A nanobody against a Priestia phage head closure protein

We start with a nanobody that sits against the strands and a neighbouring loop of its target, a phage head closure protein from Priestia. Every structure and binding outcome here is computed rather than measured.

The target sequence is: MLYRDIAYLITTEIQKISGVQKLVSTGKQMVFVNKKDIGTQEFYLASQSGIKLELMLNMHTLDYNSQEYLEFNSKTYKIIRTYDKGEQIELKCQAYGGKF

The starting nanobody is: QVQLVESGGGLVQTGGSLRLSCAASGRTFSLYTMGWFRQAPGKEREFVSSIRWSGGSTFYANSVKGRFTISRDNAKNTVYLQMNSLKAEDTAVYYCAASNLVQFEMSPADEDNYWGQGTQVTVSS

Backbone model:
């Protein structure tokens, strides 16, 4: 499968800074991805769970290392769920409005 | 694809301790969030604790915080639940679960979960 896009997987950790827990970016990994269209049923099912499904990406499974956030087209997304398809993994994502 | 086997259940007195183990086999276990659930007779299966592979973040139900500790041994593909200060209300069948959910809100109704067969924990006075 040829990949047409890139994304940046964001490595994070929670650090206690001045007595307050903060989510901190500790690194980014560029990966090749394909964006998938969100089907009507997928959108409806996610909405029933209170999740606004806004992005789905496919990438090589071996490039994924359990990151919880990513950047795609200059927007940050929270990775909600992964689906291991063998050589490829599908990332189901929701827009993230927070800061690192 | 993922197979989970629990062990370590048994009969214990109130105030006692048990350590549950969940051995995972199959596809790469590091892609999953691992968790423990429990189900008492006549009740719905409820969340107990979970551990995320990346970062080692752990989460606990309010009813077990401070008493239970979840941990993992990546070399052995095994997740543990150390249960201390056991109470009668902890009596249940305990299930190990693996979820493709990246965030920490595992649900017992999630059709994508892999489940073990369960191990009985009985806490007596």
């Amino acid at each position: 499968m040829l990949y047409r896009d890139i994304a940046y997987l964001i490595t994070t950790e929670i650090q206690k800074i001045s007595g307050v827990q903060k989510l901190v970016s500790t690194g980014k990994q560029m990966v090749f991805v394909n964006k998938k269209d969100i089907g009507t049923q997928e959108f409806y099912l996610a909405s029933q769970s209170g999740i606004k499904l806004e992005l789905m990406l496919n990438m090589h499974t071996l490039d994924y290392n359990s990151q919880e956030y990513l950047e795609f087209n200059s927007k940050t997304y929270k990775i909600i769920r992964t689906y291991d398809k063998g050589e490829q993994i599908e990332l189901k994502c929701q827009a993230y409005g927070g800061k690192f | 694809q993922v197979q989970l086997v629990e062990s370590g259940g048994g009969l214990v007195q109130t105030g006692g301790s048990l350590r549950l183990s969940c051995a995972a086999s199959g596809r790469t276990f590091s892609l999953y969030t691992m968790g423990w659930f429990r189900q008492a007779p006549g009740k719905e299966r409820e969340f107990v604790s979970s551990i995320r592979w990346s970062g080692g973040s752990t989460f606990y139900a309010n009813s077990v915080k401070g008493r239970f500790t979840i941990s993992r041994d990546n070399a052995k593909n095994t997740v543990y639940l150390q249960m201390n200060s056991l109470k009668a209300e902890d009596t249940a069948v305990y299930y190990c679960a693996a979820s493709n959910l990246v965030q920490f809100e595992m649900s017992p109704a999630d059709e994508d979960n892999y489940w073990g067969q369960g191990t009985q924990v009985t806490v007596s006075s």

Residues are numbered sequentially along each chain, not by an antibody scheme. The nanobody's CDR3 loop lies along a target strand, where Asn100 and Val102 make backbone-to-backbone hydrogen bonds with the target's Thr82 and Ile80. Binder Leu101 rests against target Arg81, which also forms salt bridges with binder Asp110 and Asp112. In CDR1, Arg27 pairs with target Asp84, and in CDR2, Arg52 pairs with target Glu68. Each round mutates the best design so far, which we call the parent.

We begin with N100K, in CDR3. The mutation is predicted to reduce affinity. Asn100 hydrogen-bonds to target Arg81 and Thr82 and lies against both, whereas the lysine variant has no reliable placement. A longer, positive side chain is probably unwelcome beside an arginine. We keep the starting design.

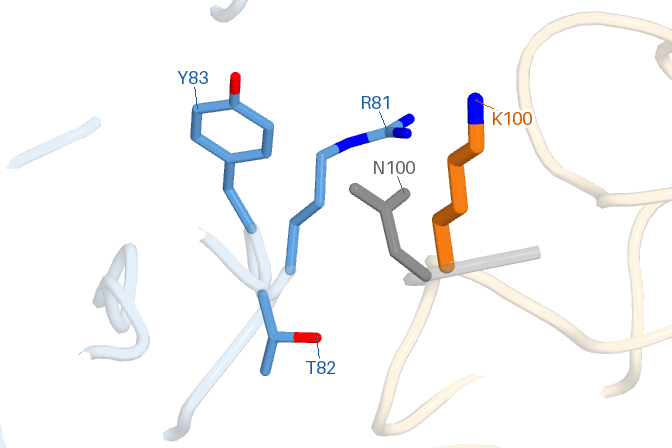
N100K beside target Arg81, Thr82 and Tyr83, with the old side chain gray, the new one orange and target residues blue. These views use one predicted model apiece and draw its polar contacts as dashes; some don't hold up in repeat predictions, and the text doesn't count them.

Round two is S30R, in CDR1. Against the target, this variant is predicted to perform far better than the parent. Serine offers a backbone hydrogen bond to target Ser66. Arginine keeps it and adds hydrogen bonds to the backbone of target Thr61 and Tyr64, while binder Leu31 gains contact with target Ile89. Arginine's reach and hydrogen-bond donors suit exposed carbonyls, which plausibly explains the gain. This becomes the parent.

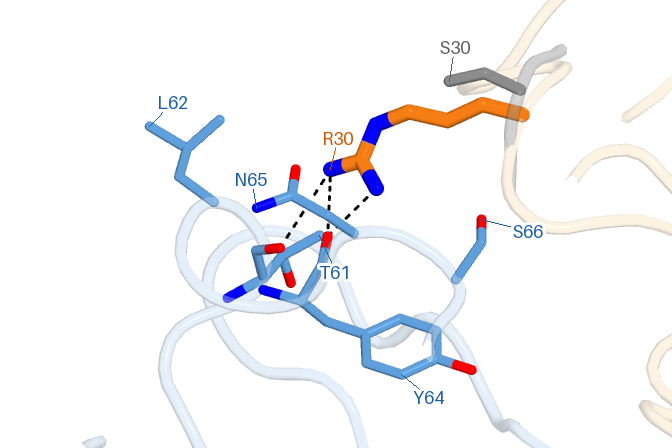
S30R with target Thr61, Tyr64 and Ser66.

Next comes R30S+D110W. Relative to the parent, the pair greatly weakens the modelled association. Returning to serine removes the arginine's bonds to the target backbone, and tryptophan cannot replace Asp110's salt bridge to target Arg81. No dependable binding arrangement emerges, and we cannot say how much the tryptophan adds to the cost of the reversal.

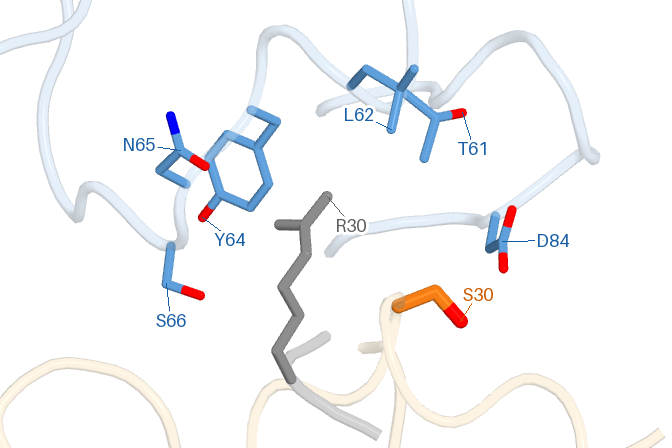
R30S, with the variant laid onto the earlier design's pose, near target Thr61, Tyr64 and Ser66.

Round four tries R27K+R52I. Predicted affinity goes down sharply. In the parent, these arginines form salt bridges with target Asp84 and Glu68; the variant's placement is uncertain. Lysine preserves a positive charge and isoleucine does not, so leaving Glu68 without its partner is the likelier cause, though the mutations are not tested separately.

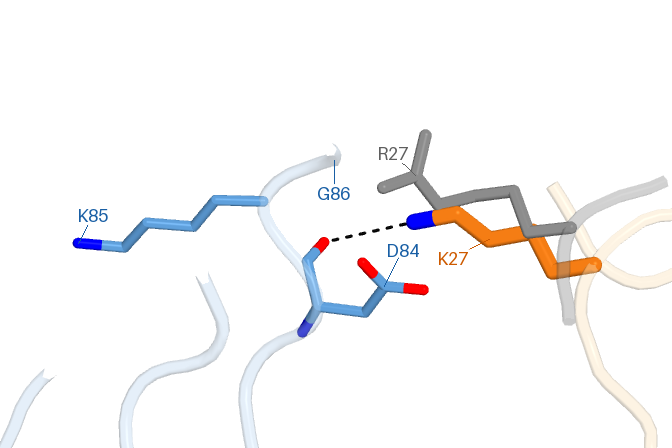
R27K near target Asp84, Lys85 and Gly86.

Now take L101A, in CDR3. The prediction marks it as strongly affinity-reducing. Leucine lies against target Arg81, but alanine only grazes that residue and Ile80. Binder Asn100 also loses its hydrogen bond and packing with Arg81, and new hydrogen bonds elsewhere, to target Asn65 and Tyr64, do not compensate. Leucine's bulk may hold the target arginine where its other partners can engage it.

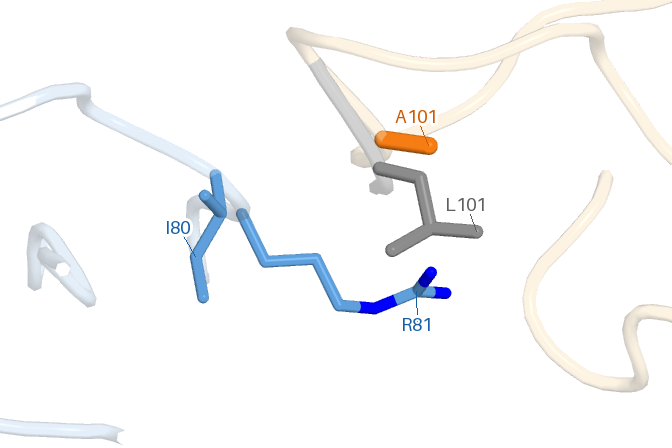
L101A beside target Ile80 and Arg81.

Round six is S54N, in CDR2. This variant is expected to perform on par with the parent. Serine touches target Ser66, while asparagine finds no lasting contact, and binder Trp53 settles against Ser66 instead. That looks like an even exchange at the rim of the interface, and the parent stays.

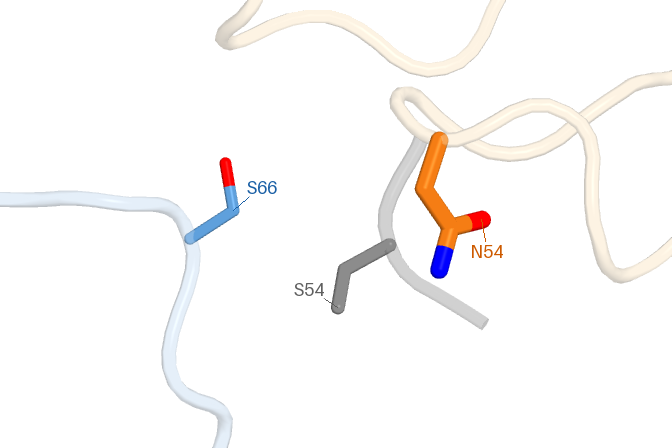
S54N near target Ser66.

We return to CDR3 with N100Y+V102Y. Together they greatly weaken the predicted association. The original residues pair with the target strand, and Val102 fits among target Glu68, Ile79, Ile80 and Arg81. With two tyrosines, the nanobody cannot be placed with confidence. The rings may be too large for the backbones to meet, but either mutation could be responsible.

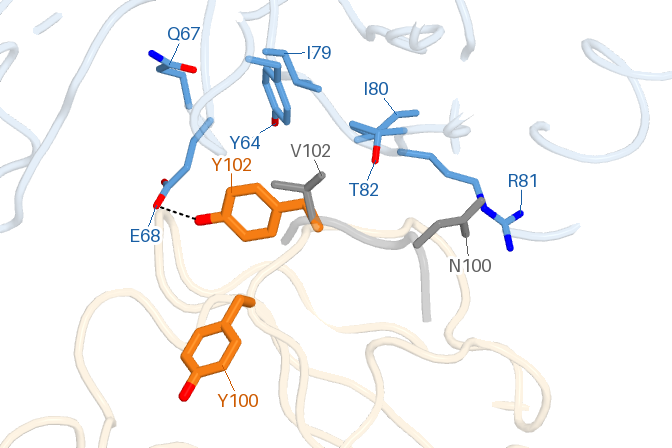
N100Y+V102Y with target Glu68 and the strand from Ile79 to Thr82.

Round eight tests F104W, further along CDR3. Predicted affinity stays about the same. Phenylalanine and tryptophan both lean on target Ile80, so the larger ring apparently finds nothing more to hold. We leave the parent alone.

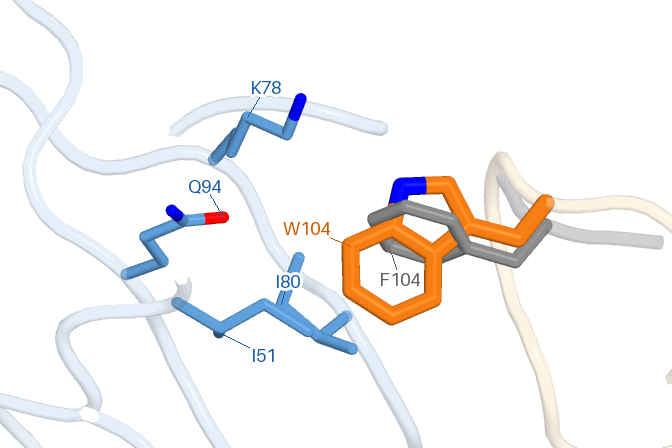
F104W among target Ile51, Lys78, Ile80 and Gln94.

Next is R27Y, in CDR1. The computed verdict is roughly affinity-neutral. Arginine's salt bridge to target Asp84 disappears, and tyrosine makes no persistent contact in its place. The bridge seems to contribute little, as often happens where water competes for exposed charges. The mutation is not carried forward.

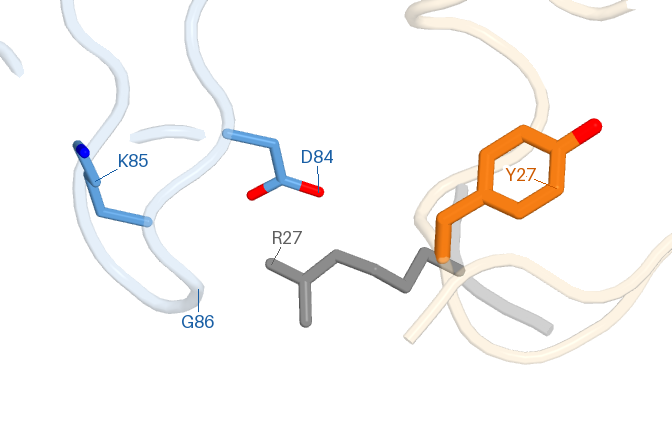
R27Y beside target Asp84, Lys85 and Gly86.

Round ten combines R27S+T28Q. Against the target, the variant is predicted to do about as well as the parent. Serine merely brushes target Asp84, giving up the salt bridge. At position 28, threonine's faint contact with Asp84 becomes glutamine's faint contact with Asp84 and target Thr61. Both positions appear tolerant of these changes, and the parent still carries only S30R.

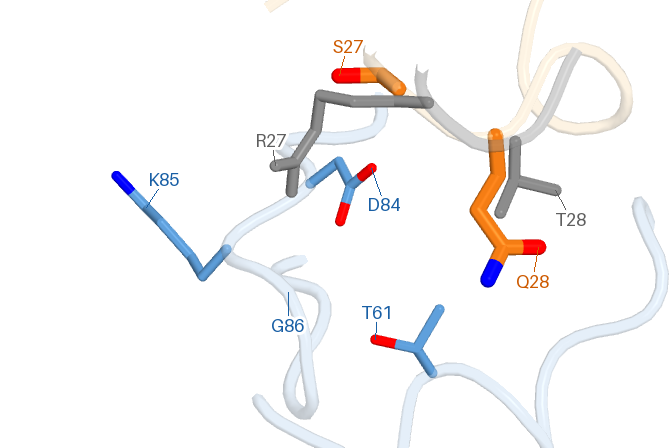
R27S+T28Q near target Thr61 and Asp84.

Now consider Q103R, in CDR3. Relative to the parent, it weakens the modelled association. Glutamine hydrogen-bonds to the backbone of target Glu68 and Ile79 and rests against Lys78. Arginine trades those contacts for a salt bridge with Glu68 and a hydrogen bond to target Tyr69, while binder Leu31 loses its packing with target Tyr64 and Ile89. The new charge pair is apparently worth less than the fit it displaces.

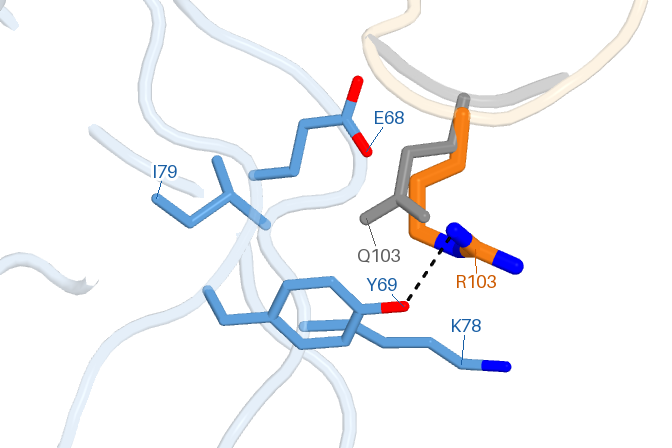
Q103R with target Glu68, Tyr69, Lys78 and Ile79.

Round twelve brings T28D+L31Y, both in CDR1. Predicted affinity falls steeply. Leu31 nestles among target Tyr64, Asp84 and Ile89, and Thr28 just reaches Asp84. The variant has no trustworthy pose. Tyrosine may crowd the leucine's site, aspartate may repel Asp84, or both may happen.

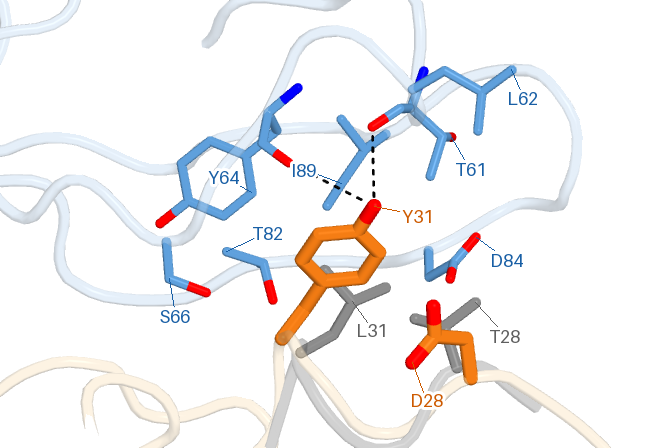
T28D+L31Y among target Thr61, Tyr64, Asp84 and Ile89.

Then we have R52F+V102T. This pair is predicted to be strongly affinity-reducing. Phenylalanine cannot make Arg52's salt bridge to target Glu68. Threonine has valine's shape but brings a hydroxyl to a position packed against target Ile79 and Ile80. Either change could explain why no convincing complex emerges.

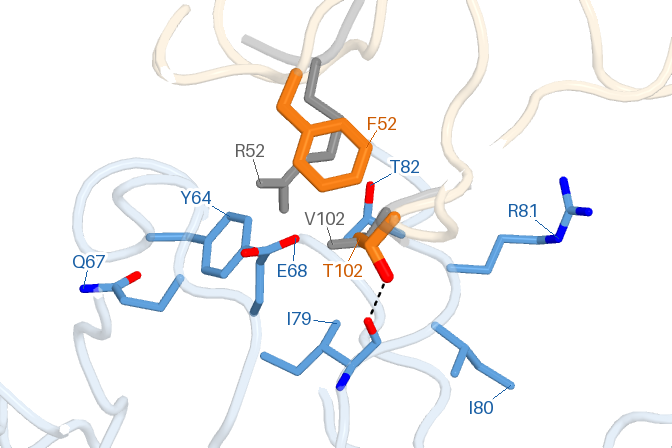
R52F+V102T beside target Glu68, Ile79 and Ile80.

Round fourteen is R52K+L101E. The variant is expected to perform far worse than the parent. Arg52 pairs with target Glu68 and Leu101 covers target Arg81, but the new contacts cannot be reliably assigned. Lysine retains the charge, so suspicion falls on glutamate. An acid beside arginine sounds attractive, yet that arginine already has two aspartate partners and probably needs nonpolar packing here.

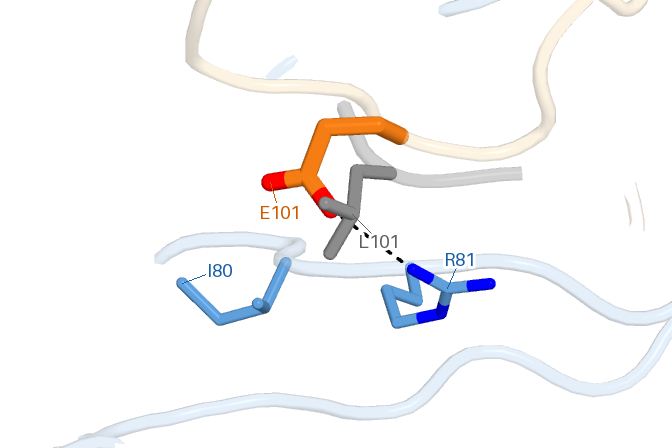
L101E beside target Ile80 and Arg81.

Next we try W53R, in CDR2. It strengthens the predicted association relative to the parent. Tryptophan hardly reaches target Ser66, whereas arginine lies against Ser66 and Thr82 and hydrogen-bonds to the latter. A flexible donor seems to suit this polar patch, even though CDR1 loses some contacts, including Arg27's salt bridge. The new parent carries S30R+W53R.

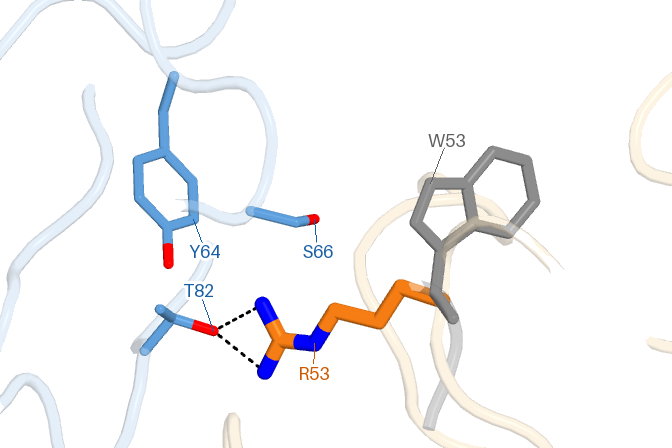
W53R with target Tyr64, Ser66 and Thr82.

Round sixteen pairs R52K+F104P. Predicted affinity goes up. Lysine keeps the salt bridge to target Glu68, and neither phenylalanine in this parent nor proline holds a steady target contact. Elsewhere, binder Leu31 regains target Tyr64 and binder Gln103 gains a hydrogen bond to Glu68, while Asn100 loses one to the backbone of target Thr82. Proline might stiffen CDR3, but the contacts do not settle the cause, and neither mutation earns the credit alone. Both are carried forward.

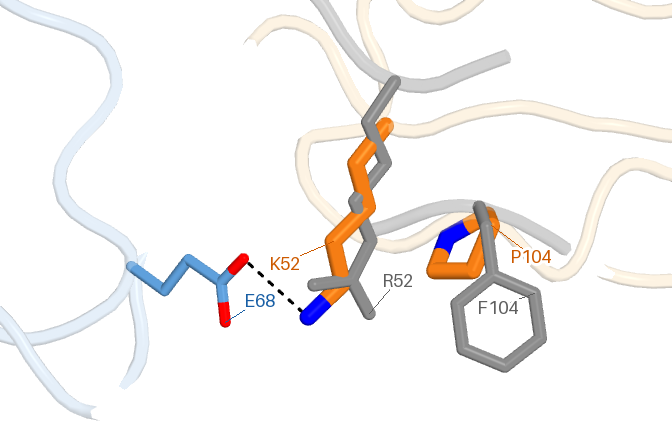
R52K+F104P with target Glu68.

On this parent we revisit Q103R. It is predicted to be affinity-reducing. Glutamine hydrogen-bonds to target Glu68 and touches Lys78. Arginine forms a salt bridge with Glu68 but brings its positive charge close to that lysine. With both attempts in view, a neutral amide seems the better fit between these opposite charges, so glutamine stays.

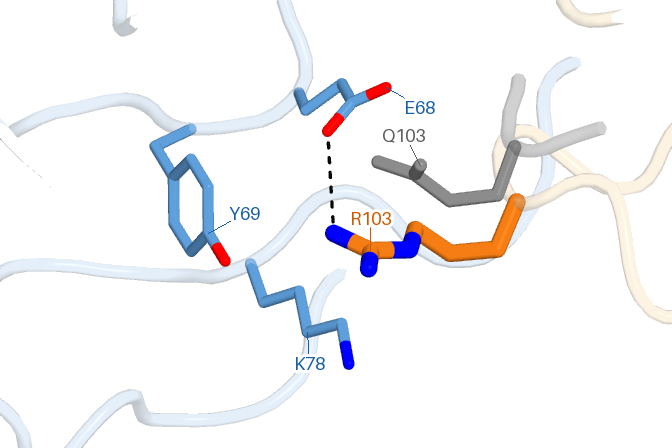
Q103R near target Glu68, Tyr69 and Lys78.

Round eighteen is L101P. Against the target, this variant is predicted to perform far worse than the parent. Leucine's packing against target Arg81 gives way to a complex with no well-defined pose. Proline lacks leucine's reach and may also distort the backbone between the two strand-pairing residues. We keep leucine.

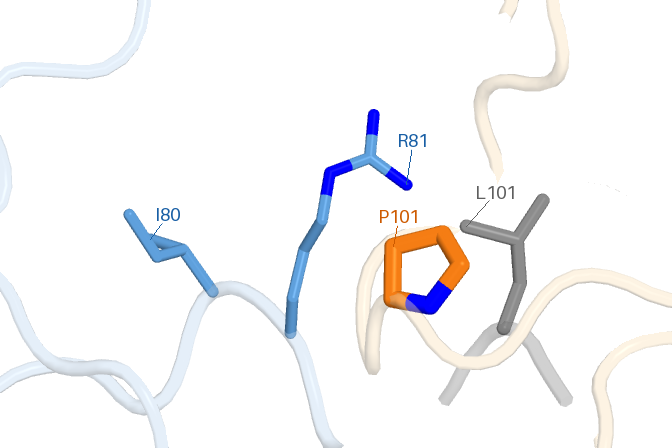
L101P beside target Ile80 and Arg81.

The best design overall therefore carries S30R+R52K+W53R+F104P. Its interface is modelled with confidence, and it is predicted to bind far better than the starting nanobody.

Its sequence is: QVQLVESGGGLVQTGGSLRLSCAASGRTFRLYTMGWFRQAPGKEREFVSSIKRSGGSTFYANSVKGRFTISRDNAKNTVYLQMNSLKAEDTAVYYCAASNLVQPEMSPADEDNYWGQGTQVTVSS

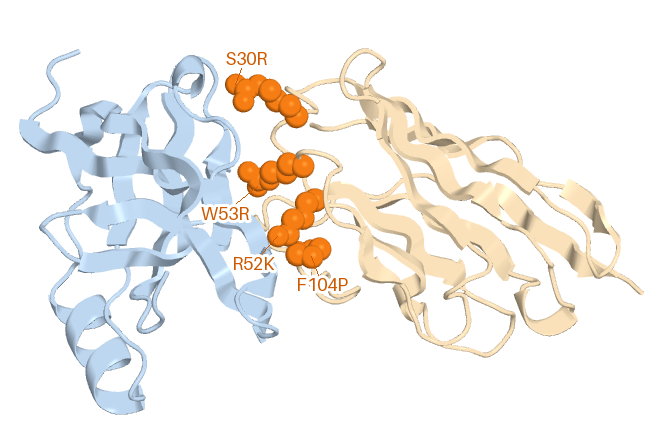
The whole final complex, with the target pale blue, the binder pale orange and the side chains changed by S30R+R52K+W53R+F104P as orange spheres.

So what does this target want? The predictions favor a CDR3 that pairs with the target strand through compact residues, Asn100 and Val102, with nonpolar Leu101 against target Arg81 and acidic Asp110 and Asp112 meeting its charge. Around that core, they favor arginine at binder position 30 to reach the target backbone, leucine at 31 for packing, a positive residue at 52 for target Glu68, arginine at 53 for target Ser66 and Thr82, and neutral glutamine at 103. Binder positions 27, 54 and 104 allow more freedom.

The predictions argue most directly against replacing Leu101 with alanine or proline, and against a positive charge at 100 or 103. Aromatic rings at 31, 100, 102 or 110, an acid at 101 and an uncharged residue at 52 also look best avoided, although that evidence comes only from paired mutations.